Scientist: This site mixes greasy side chains with glutamates and exposed loop backbone, so a binder has to cover nonpolar surface while accommodating polar groups. What are we working with?

Colleague: The target is an Activator of Hsp90 ATPase homologue 1/2-like C-terminal domain-containing protein from Actinomycetota. All structures and outcomes here come from comparing computed predictions, and none is measured.

Scientist: The target sequence is: MSTTTDLVVTRIFDAPRELVYRAFVDPDQLAAWFGPVGFSVPRDSVDIEAKVGGHQRFTMVSDADPAQASPIDATFTEVVENELLVGEQDISAVSSVEGAVMRLRVEFHDEPGGKTRLVLTQGPYAPEIEPMAREGWASSFTKLDTLLA

The starting minibinder, 65 residues long, is: SKRERLEELKAKLEIVNGWFYKNADRVQYPENEEEREIKRILIEMFEELMEQIEEVEKEIEEEEQ

Structure prediction before any mutation:
């Protein structure tokens, strides 16, 4: 029996929440920043419809080996413009657990000085894997910092 | 220099992180003993790199005080 946990990441971005939110739902912007350093998202792989029941689809490819592709295919379960995005990706096949989903929740909060406090919750992760996922988000967010500058 | 060492460690972390993302399904849900061993090795490499990076960052911070 495996134990799992949710990853929680909090990060301050030097941009108003409308701009930070747009980076997650605008296909041009998402393709420009998403993924840890060393990965890219081809623009033509991105298909986003930010509404309940809409899809967030894109592929991360390794810069060093573009044949290595990591597809993302999630469905939005909650969308509150400029405040909240929640999506789920079916992992039942890979996890061998019927009905299992990987859930990503992103909250966008106003912070003093025209900044945004982003709170990301993602899971389930095995506890021994969570630190690697946390580092991956930290790496990705350095690219988002650059986009928002 | 310590900053050159830090750059080397971060480059290695990028490689290890890349392996995780390229193989995330099998790393999180290994199906056999070989995949479980690969997962263990990857986690060990990641943990060692993080520890070394933290140590070098602390040394740099102390020197700049």
């Amino acid at each position: 029996m495996s134990t799992t946990t949710d990853l929680v990441v909090t990060r301050i971005f030097d941009a108003p929440r409308e701009l930070v939110y747009r980076a997650f739902v605008d296909p041009d912007q998402l393709a420009a920043w998403f993924g840890p350093v060393g990965f890219s998202v081809p623009r033509d792989s991105v298909d986003i419809e930010a509404k309940v029941g809409g899809h967030q689809r894109f592929t991360m490819v390794s810069d060093a080996d573009p044949a290595q592709a990591s597809p993302i295919d999630a469905t939005f379960t909650e969308v509150v413009e400029n405040e909240l995005l929640v999506g789920e990706q079916d992992i039942s096949a890979v996890s061998s657990v019927e009905g299992a989903v990987m859930r990503l929740r992103v909250e966008f909060h106003d912070e003093p000085g025209g900044k945004t406090r982003l709170v990301l919750t993602q899971g389930p992760y095995a506890p021994e894997i969570e630190p690697m996922a946390r580092e991956g988000w930290a790496s990705s967010f350095t690219k988002l910092d650059t986009l928002l500058a | 220099s310590k900053r050159e060492r830090l750059e080397e460690l971060k480059a290695k972390l990028e490689i290890v992180n890349g392996w995780f993302y390229k193989n995330a399904d099998r790393v999180q849900y290994p199906e056999n003993e070989e995949e479980r061993e690969i997962k263990r090795i990857l986690i060990e490499m990641f943990e060692e790199l993080m520890e070394q990076i933290e140590e070098v960052e602390k040394e740099i911070e102390e020197e700049e005080q």

Each trial mutates the running best binder. The first puts methionine in place of Glu14 and Lys22, tryptophan in place of Phe20 and serine in place of Tyr29. Does it retain less predicted affinity?

Colleague: Yes, far less. The original residues reach target Val37, Phe39, Val94 and Met132, among others. The variant cannot be placed reliably, so its contacts offer no explanation.

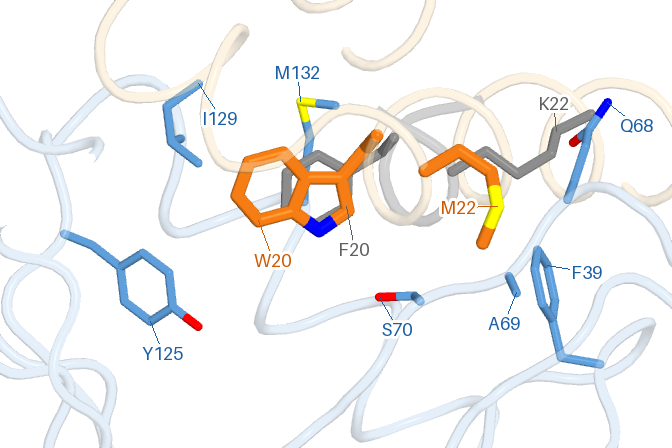
Methionine replacing Lys22 and tryptophan replacing Phe20, with target Phe39, Gln68 and Met132; old side chains are gray, new ones orange and target residues blue. Throughout, dashed lines are the polar contacts of just the one model drawn; a bond that most other predictions lack is treated as absent in the text.

Scientist: Could tryptophan in place of Arg26 and lysine in place of Ile43 boost binding?

Colleague: No, predicted binding falls sharply. Position 26 loses its faint touch on target Val94, and position 43 keeps target Glu128 but leaves Ile129. These small changes hardly explain the drop.

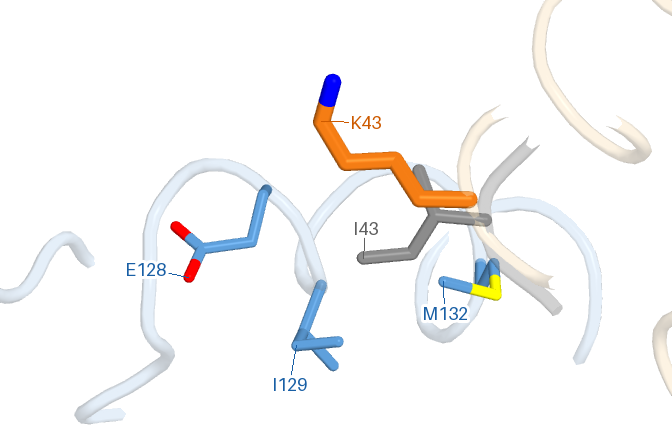
Lysine replacing Ile43, with target Glu128, Ile129 and Met132.

Scientist: Does methionine in place of Asn17, with valine in place of Ile43, compromise binding?

Colleague: No, it's a predicted improvement, and both carry forward. Met17 rests against target Met132, which asparagine only grazed, while Val43 keeps target Glu128 and gives up Ile129. The nonpolar pairing of methionines may be what helps, though neither mutation is tested alone.

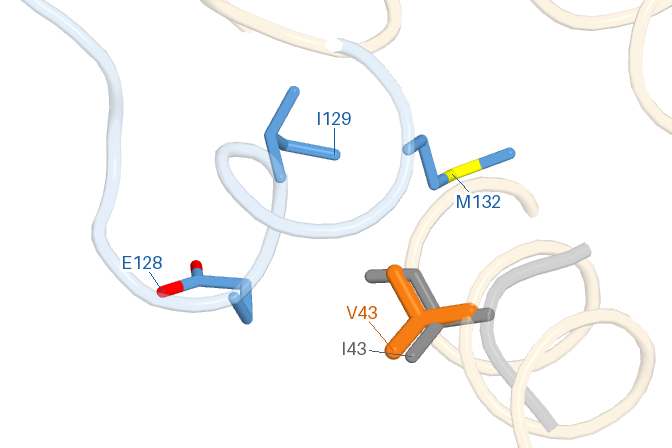
Valine replacing Ile43, with target Glu128, Ile129 and Met132.

Scientist: With phenylalanine in place of Tyr21 and glutamine in place of Leu42, is less affinity retained?

Colleague: No, about the same is predicted, so the running best stands. Phe21 still meets target Pro36, Phe39 and Met60, suggesting the hydroxyl is dispensable. Position 42 lets go of target Met132, but binder Trp19 picks it up.

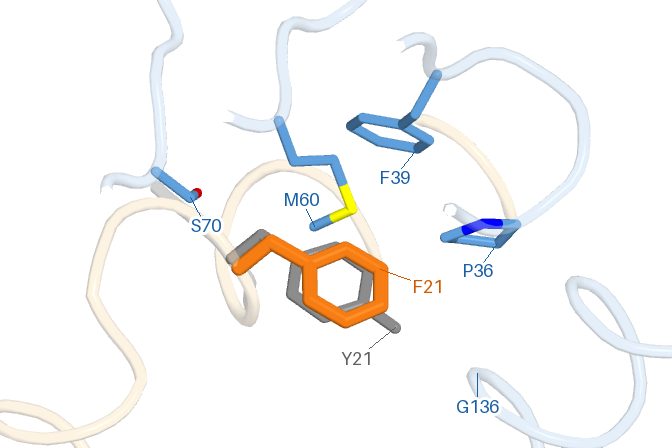
Phenylalanine replacing Tyr21, with target Pro36, Phe39 and Met60.

Scientist: Could methionine in place of Asp25 and aspartate in place of Tyr29 strengthen binding?

Colleague: No, modelled binding stays level, and neither is kept. Met25 adds target Ile91 and Met102. In the binder's loop, Asp29 trades tyrosine's packing for hydrogen bonds, including to target Ser95 and Ser96. Gains and losses may cancel.

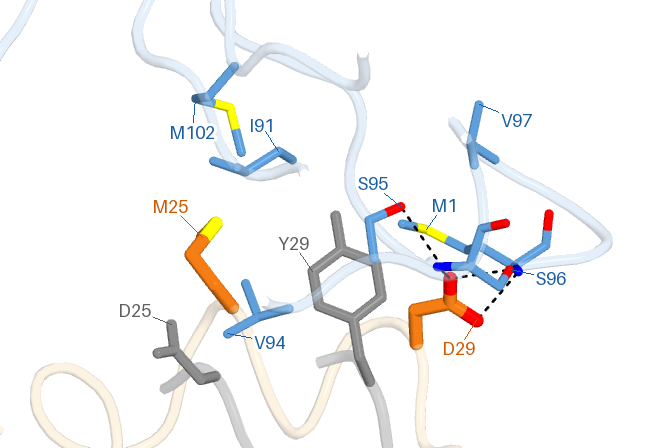
Aspartate replacing Tyr29 and methionine replacing Asp25, with target Ile91, Ser95, Ser96 and Met102.

Scientist: Take glutamine in place of Glu14, alanine in place of Tyr21, histidine in place of Gln28 and lysine in place of Met50. Is binding compromised?

Colleague: No, it's predicted to match the running best, which stays. Ala21 keeps only target Phe39. His28 preserves the hydrogen bond to target Ala126's backbone, and Lys50 forms a salt bridge with target Glu135, possibly offsetting the lost ring.

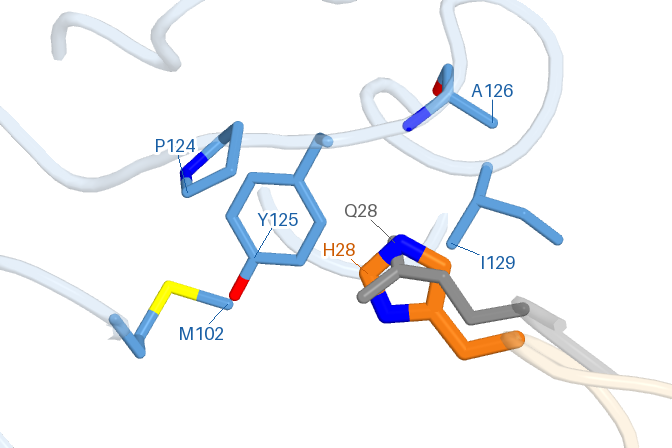
Histidine replacing Gln28, with target Tyr125, Ala126 and Ile129.

Scientist: Is less affinity left with phenylalanine in place of Leu13, methionine in place of Phe20 and Lys22, and isoleucine in place of Tyr21?

Colleague: Yes, far less is expected. Position 20 loses target Ile129, position 21 loses target Met60, and binder Met17 and Leu42 both leave target Met132. The hydrophobic cluster seems to loosen, though no single mutation can be blamed.

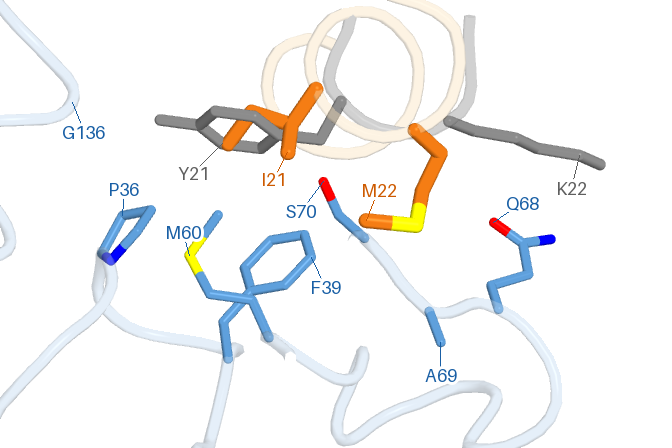
Isoleucine replacing Tyr21 and methionine replacing Lys22, with target Phe39, Met60 and Gln68.

Scientist: Could just glutamine in place of Glu14 and alanine in place of Tyr21 boost binding?

Colleague: No, predicted binding stays level, and neither is adopted. Gln14 still touches target Val37. Ala21 gives up target Pro36 and Met60 but makes a backbone hydrogen bond to target Ser70. The tyrosine ring apparently matters less than its contacts suggest.

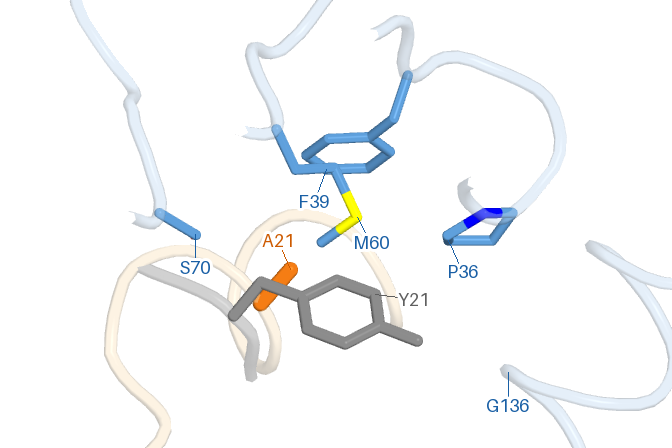
Alanine replacing Tyr21, with target Pro36, Phe39, Met60 and Ser70.

Scientist: Does binding suffer with alanine in place of Tyr21, arginine in place of Lys22, phenylalanine in place of Gln28 and tyrosine in place of Phe46?

Colleague: Yes, severely in the prediction, with no trustworthy pose to inspect. Ala21 was tolerated before, so suspicion falls elsewhere. Phenylalanine's side chain cannot hydrogen-bond to target Ala126, and Tyr46 adds a hydroxyl to a ring that lay against target Pro131 and Met132.

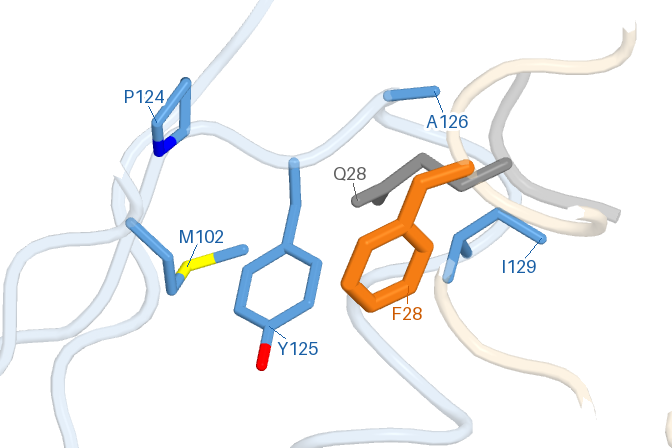
Phenylalanine replacing Gln28, with target Tyr125 and Ala126.

Scientist: Does phenylalanine in place of Tyr29, with histidine in place of Phe46, leave less affinity?

Colleague: Yes, less is predicted. Phe29 loses target Val94 and Ser95. In the binder's second helix, His46 keeps target Met132 but loses Pro131 and Glu135, so a smaller, more polar ring may cover that target helix poorly.

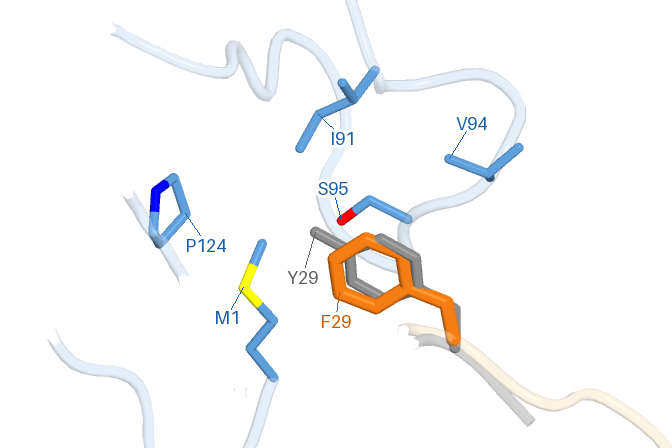
Phenylalanine replacing Tyr29, with target Ile91, Val94 and Ser95.

Scientist: Could leucine in place of Ala24 and asparagine in place of Gln28 tighten binding?

Colleague: Yes, it's predicted to tighten, and both join the running best. Leu24 reaches target Tyr125, where alanine had no lasting contact. Asn28, late in the first helix, hydrogen-bonds to the backbone of target Pro124 as well as Ala126. Nonpolar cover and a shorter amide plausibly suit this loop together.

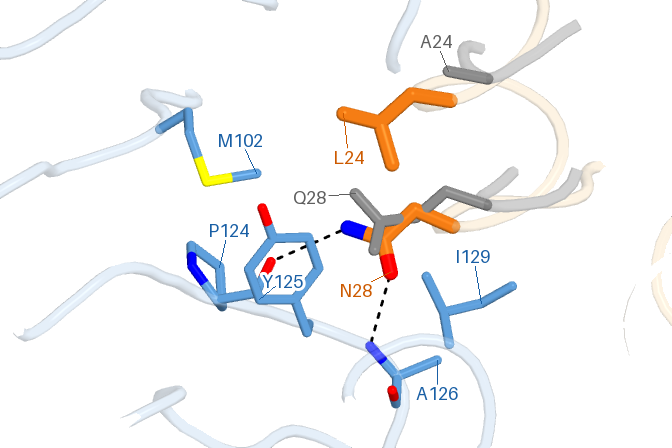
Asparagine replacing Gln28 and leucine replacing Ala24, with target Pro124, Tyr125 and Ala126.

Scientist: Does glutamine in place of both Asn28 and Lys39 compromise binding?

Colleague: Yes, computed binding weakens. Gln28 keeps both backbone hydrogen bonds, but binder Leu24 leaves target Tyr125. Neutral Gln39 also forfeits the salt bridge to target Glu128. Either loss could contribute.

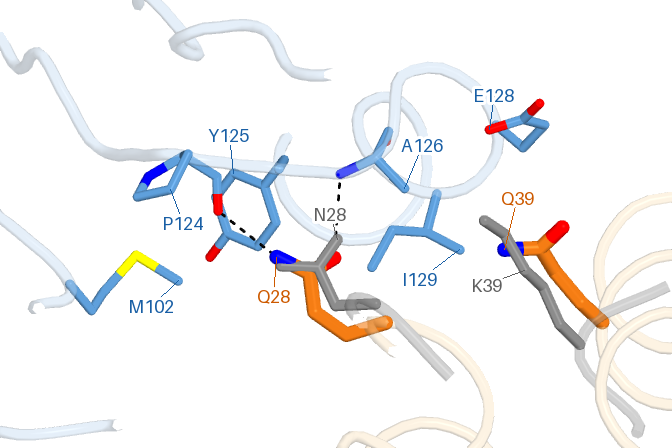
Glutamine replacing Asn28 and Lys39, with target Tyr125, Ala126 and Glu128.

Scientist: Is less affinity retained with leucine in place of Lys39 and asparagine in place of Val43?

Colleague: Yes, far less, by prediction. Leu39 cannot pair with target Glu128, and Asn43 only skims that residue, where valine sat against it. Binder Asn28 also loses target Tyr125 and Ala126, suggesting the disturbance spreads.

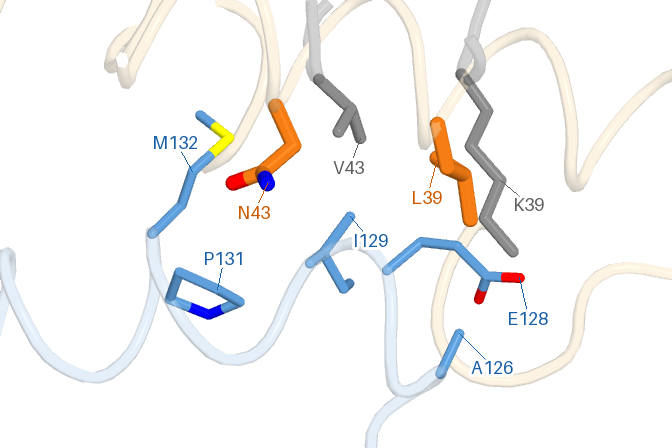
Leucine replacing Lys39 and asparagine replacing Val43, with target Glu128 and Ile129.

Scientist: Could binding gain from glutamate in place of Val27, aspartate in place of Asn28, arginine in place of Glu31 and leucine in place of Met50?

Colleague: No, modelled binding drops steeply, and the binder shifts. Glu27 loses target Ile129, Arg31 moves from target Ser96 to Val94, and Leu50 scarcely reaches target Glu135. Asp28 disengages, perhaps because it lacks the amide's hydrogen bond donor.

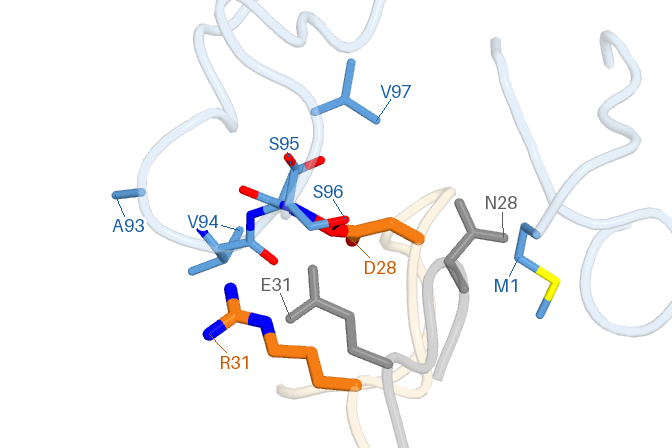
Aspartate replacing Asn28 and arginine replacing Glu31, with target Val94 and Ser96 and the old binder overlaid on the new pose.

Scientist: Does serine in place of Glu31, with isoleucine in place of Phe46, compromise binding?

Colleague: Yes, the predicted loss is large. Ser31 drops glutamate's hydrogen bonds to target Ser96. Ile46, like histidine earlier, holds only target Met132, which hints that being hydrophobic is not enough there.

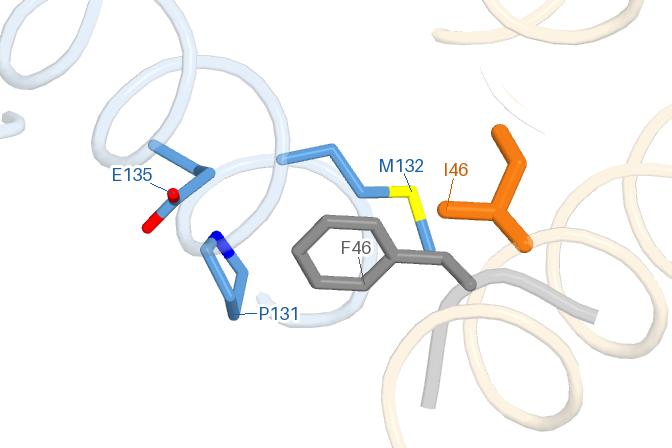
Isoleucine replacing Phe46, with target Pro131, Met132 and Glu135.

Scientist: With methionine in place of Asn28 and arginine in place of Lys39, does less affinity remain?

Colleague: No, about as much is expected, and the running best stands. Arg39 preserves the salt bridge to target Glu128. Met28 loses the hydrogen bonds but lies against target Tyr125 and Ile129, so packing may compensate.

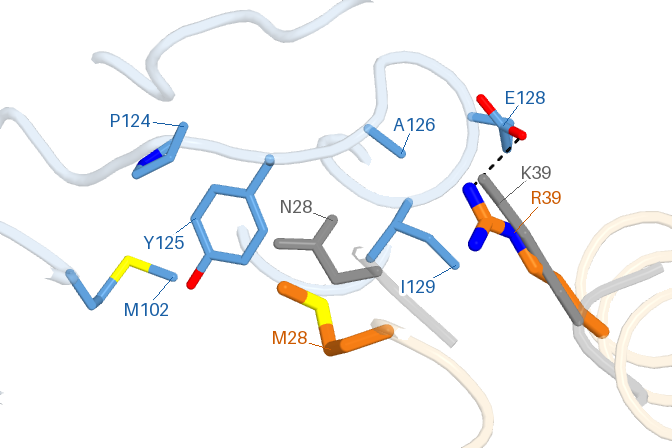
Methionine replacing Asn28 and arginine replacing Lys39, with target Tyr125, Glu128 and Ile129.

Scientist: Could phenylalanine in place of Tyr21, alanine in place of Asp25, methionine in place of Glu31 and leucine in place of Phe46 boost binding?

Colleague: No, predicted binding is much weaker, and the pose is too uncertain to read. Losing Phe46's ring fits the earlier setbacks, but the other mutations, including the removal of Glu31 from target Ser96, cannot be excluded.

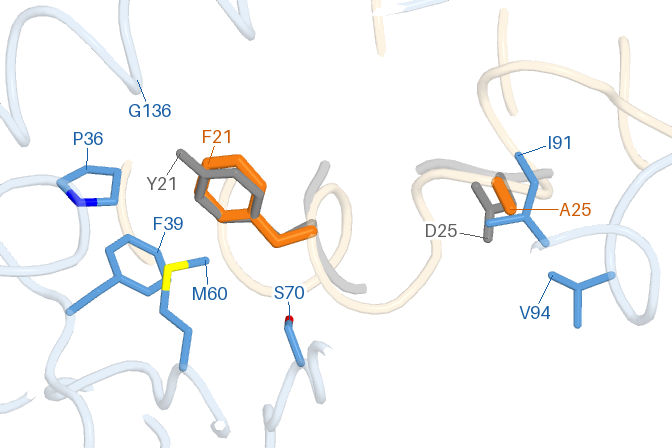
Phenylalanine replacing Tyr21 and alanine replacing Asp25, with target Phe39, Met60, Ile91 and Val94.

Scientist: Does proline in place of Asp25, with glutamine in place of Asn28, impair binding?

Colleague: Yes, it's predicted to. Pro25 loses target Ile91 and may strain the first helix. Gln28 keeps its hydrogen bonds, but binder Leu24 again leaves target Tyr125, so the longer amide may fit poorly beside leucine.

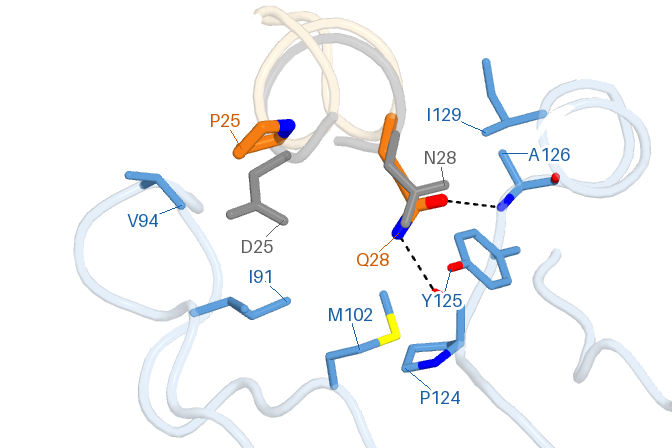
Glutamine replacing Asn28 and proline replacing Asp25, with target Ile91, Val94 and Tyr125.

Scientist: Consider alanine in place of Asp25, isoleucine in place of Val27, glutamine in place of Glu31 and lysine in place of Glu51. Is less affinity retained?

Colleague: No, it's predicted to hold more, and all four are kept. Ala25 adds target Ser95 to Ile91 and Val94, while Ile27 stays on target Ile129. Gln31 loses its hydrogen bonds but touches target Ser96 and Val97, and binder Glu35 now bonds to that serine. Position 51 has no settled contact either way. Removing charge beside the target's nonpolar loop residues may help, but no mutation is isolated.

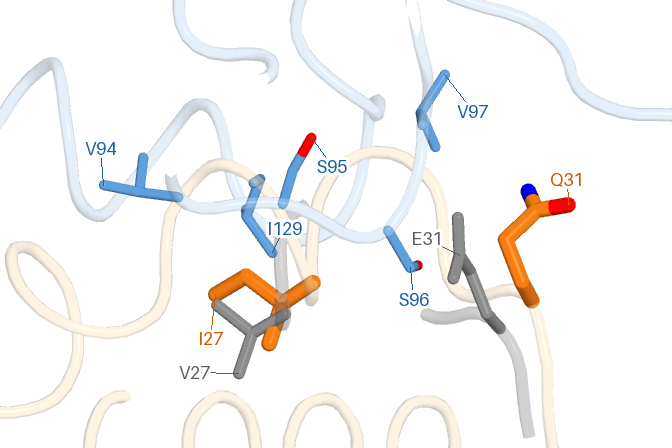
Glutamine replacing Glu31 and isoleucine replacing Val27, with target Ser96, Val97 and Ile129.

Scientist: Which design comes out best overall?

Colleague: That one, with a confidently modelled interface and predicted binding far better than the start. Its sequence is: SKRERLEELKAKLEIVMGWFYKNLARINYPQNEEEREIKRILVEMFEELMKQIEEVEKEIEEEEQ

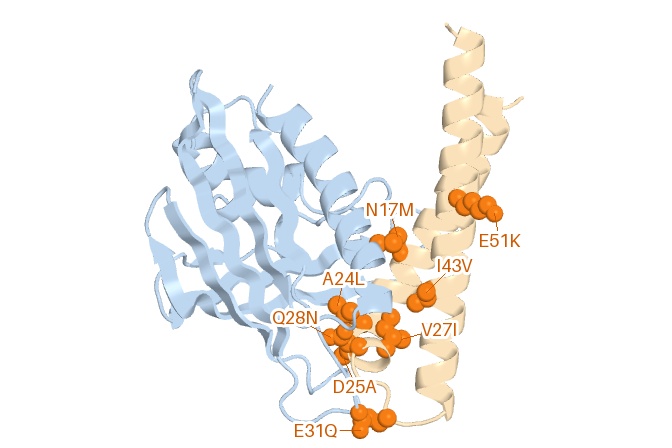
The whole final complex, with the target pale blue, the binder pale orange and side chains that differ from the start as orange spheres.

Scientist: So what does this target want from a binder?

Colleague: The predictions favor phenylalanine at binder positions 20 and 46, covering the target helix around Met132, and a positive side chain at 39 facing target Glu128. They favor leucine at 24 together with asparagine at 28 for the target's Tyr125 loop. The best design also has nonpolar residues at 17, 25, 27 and 43 and a neutral amide at 31, while position 21 tolerates even alanine.

Since the mutations came in groups, these preferences are inferences. With that caution, the predictions argue against replacing either phenylalanine, neutralizing position 39, or placing proline at 25, acids at 27 and 28, or a polar side chain at 43.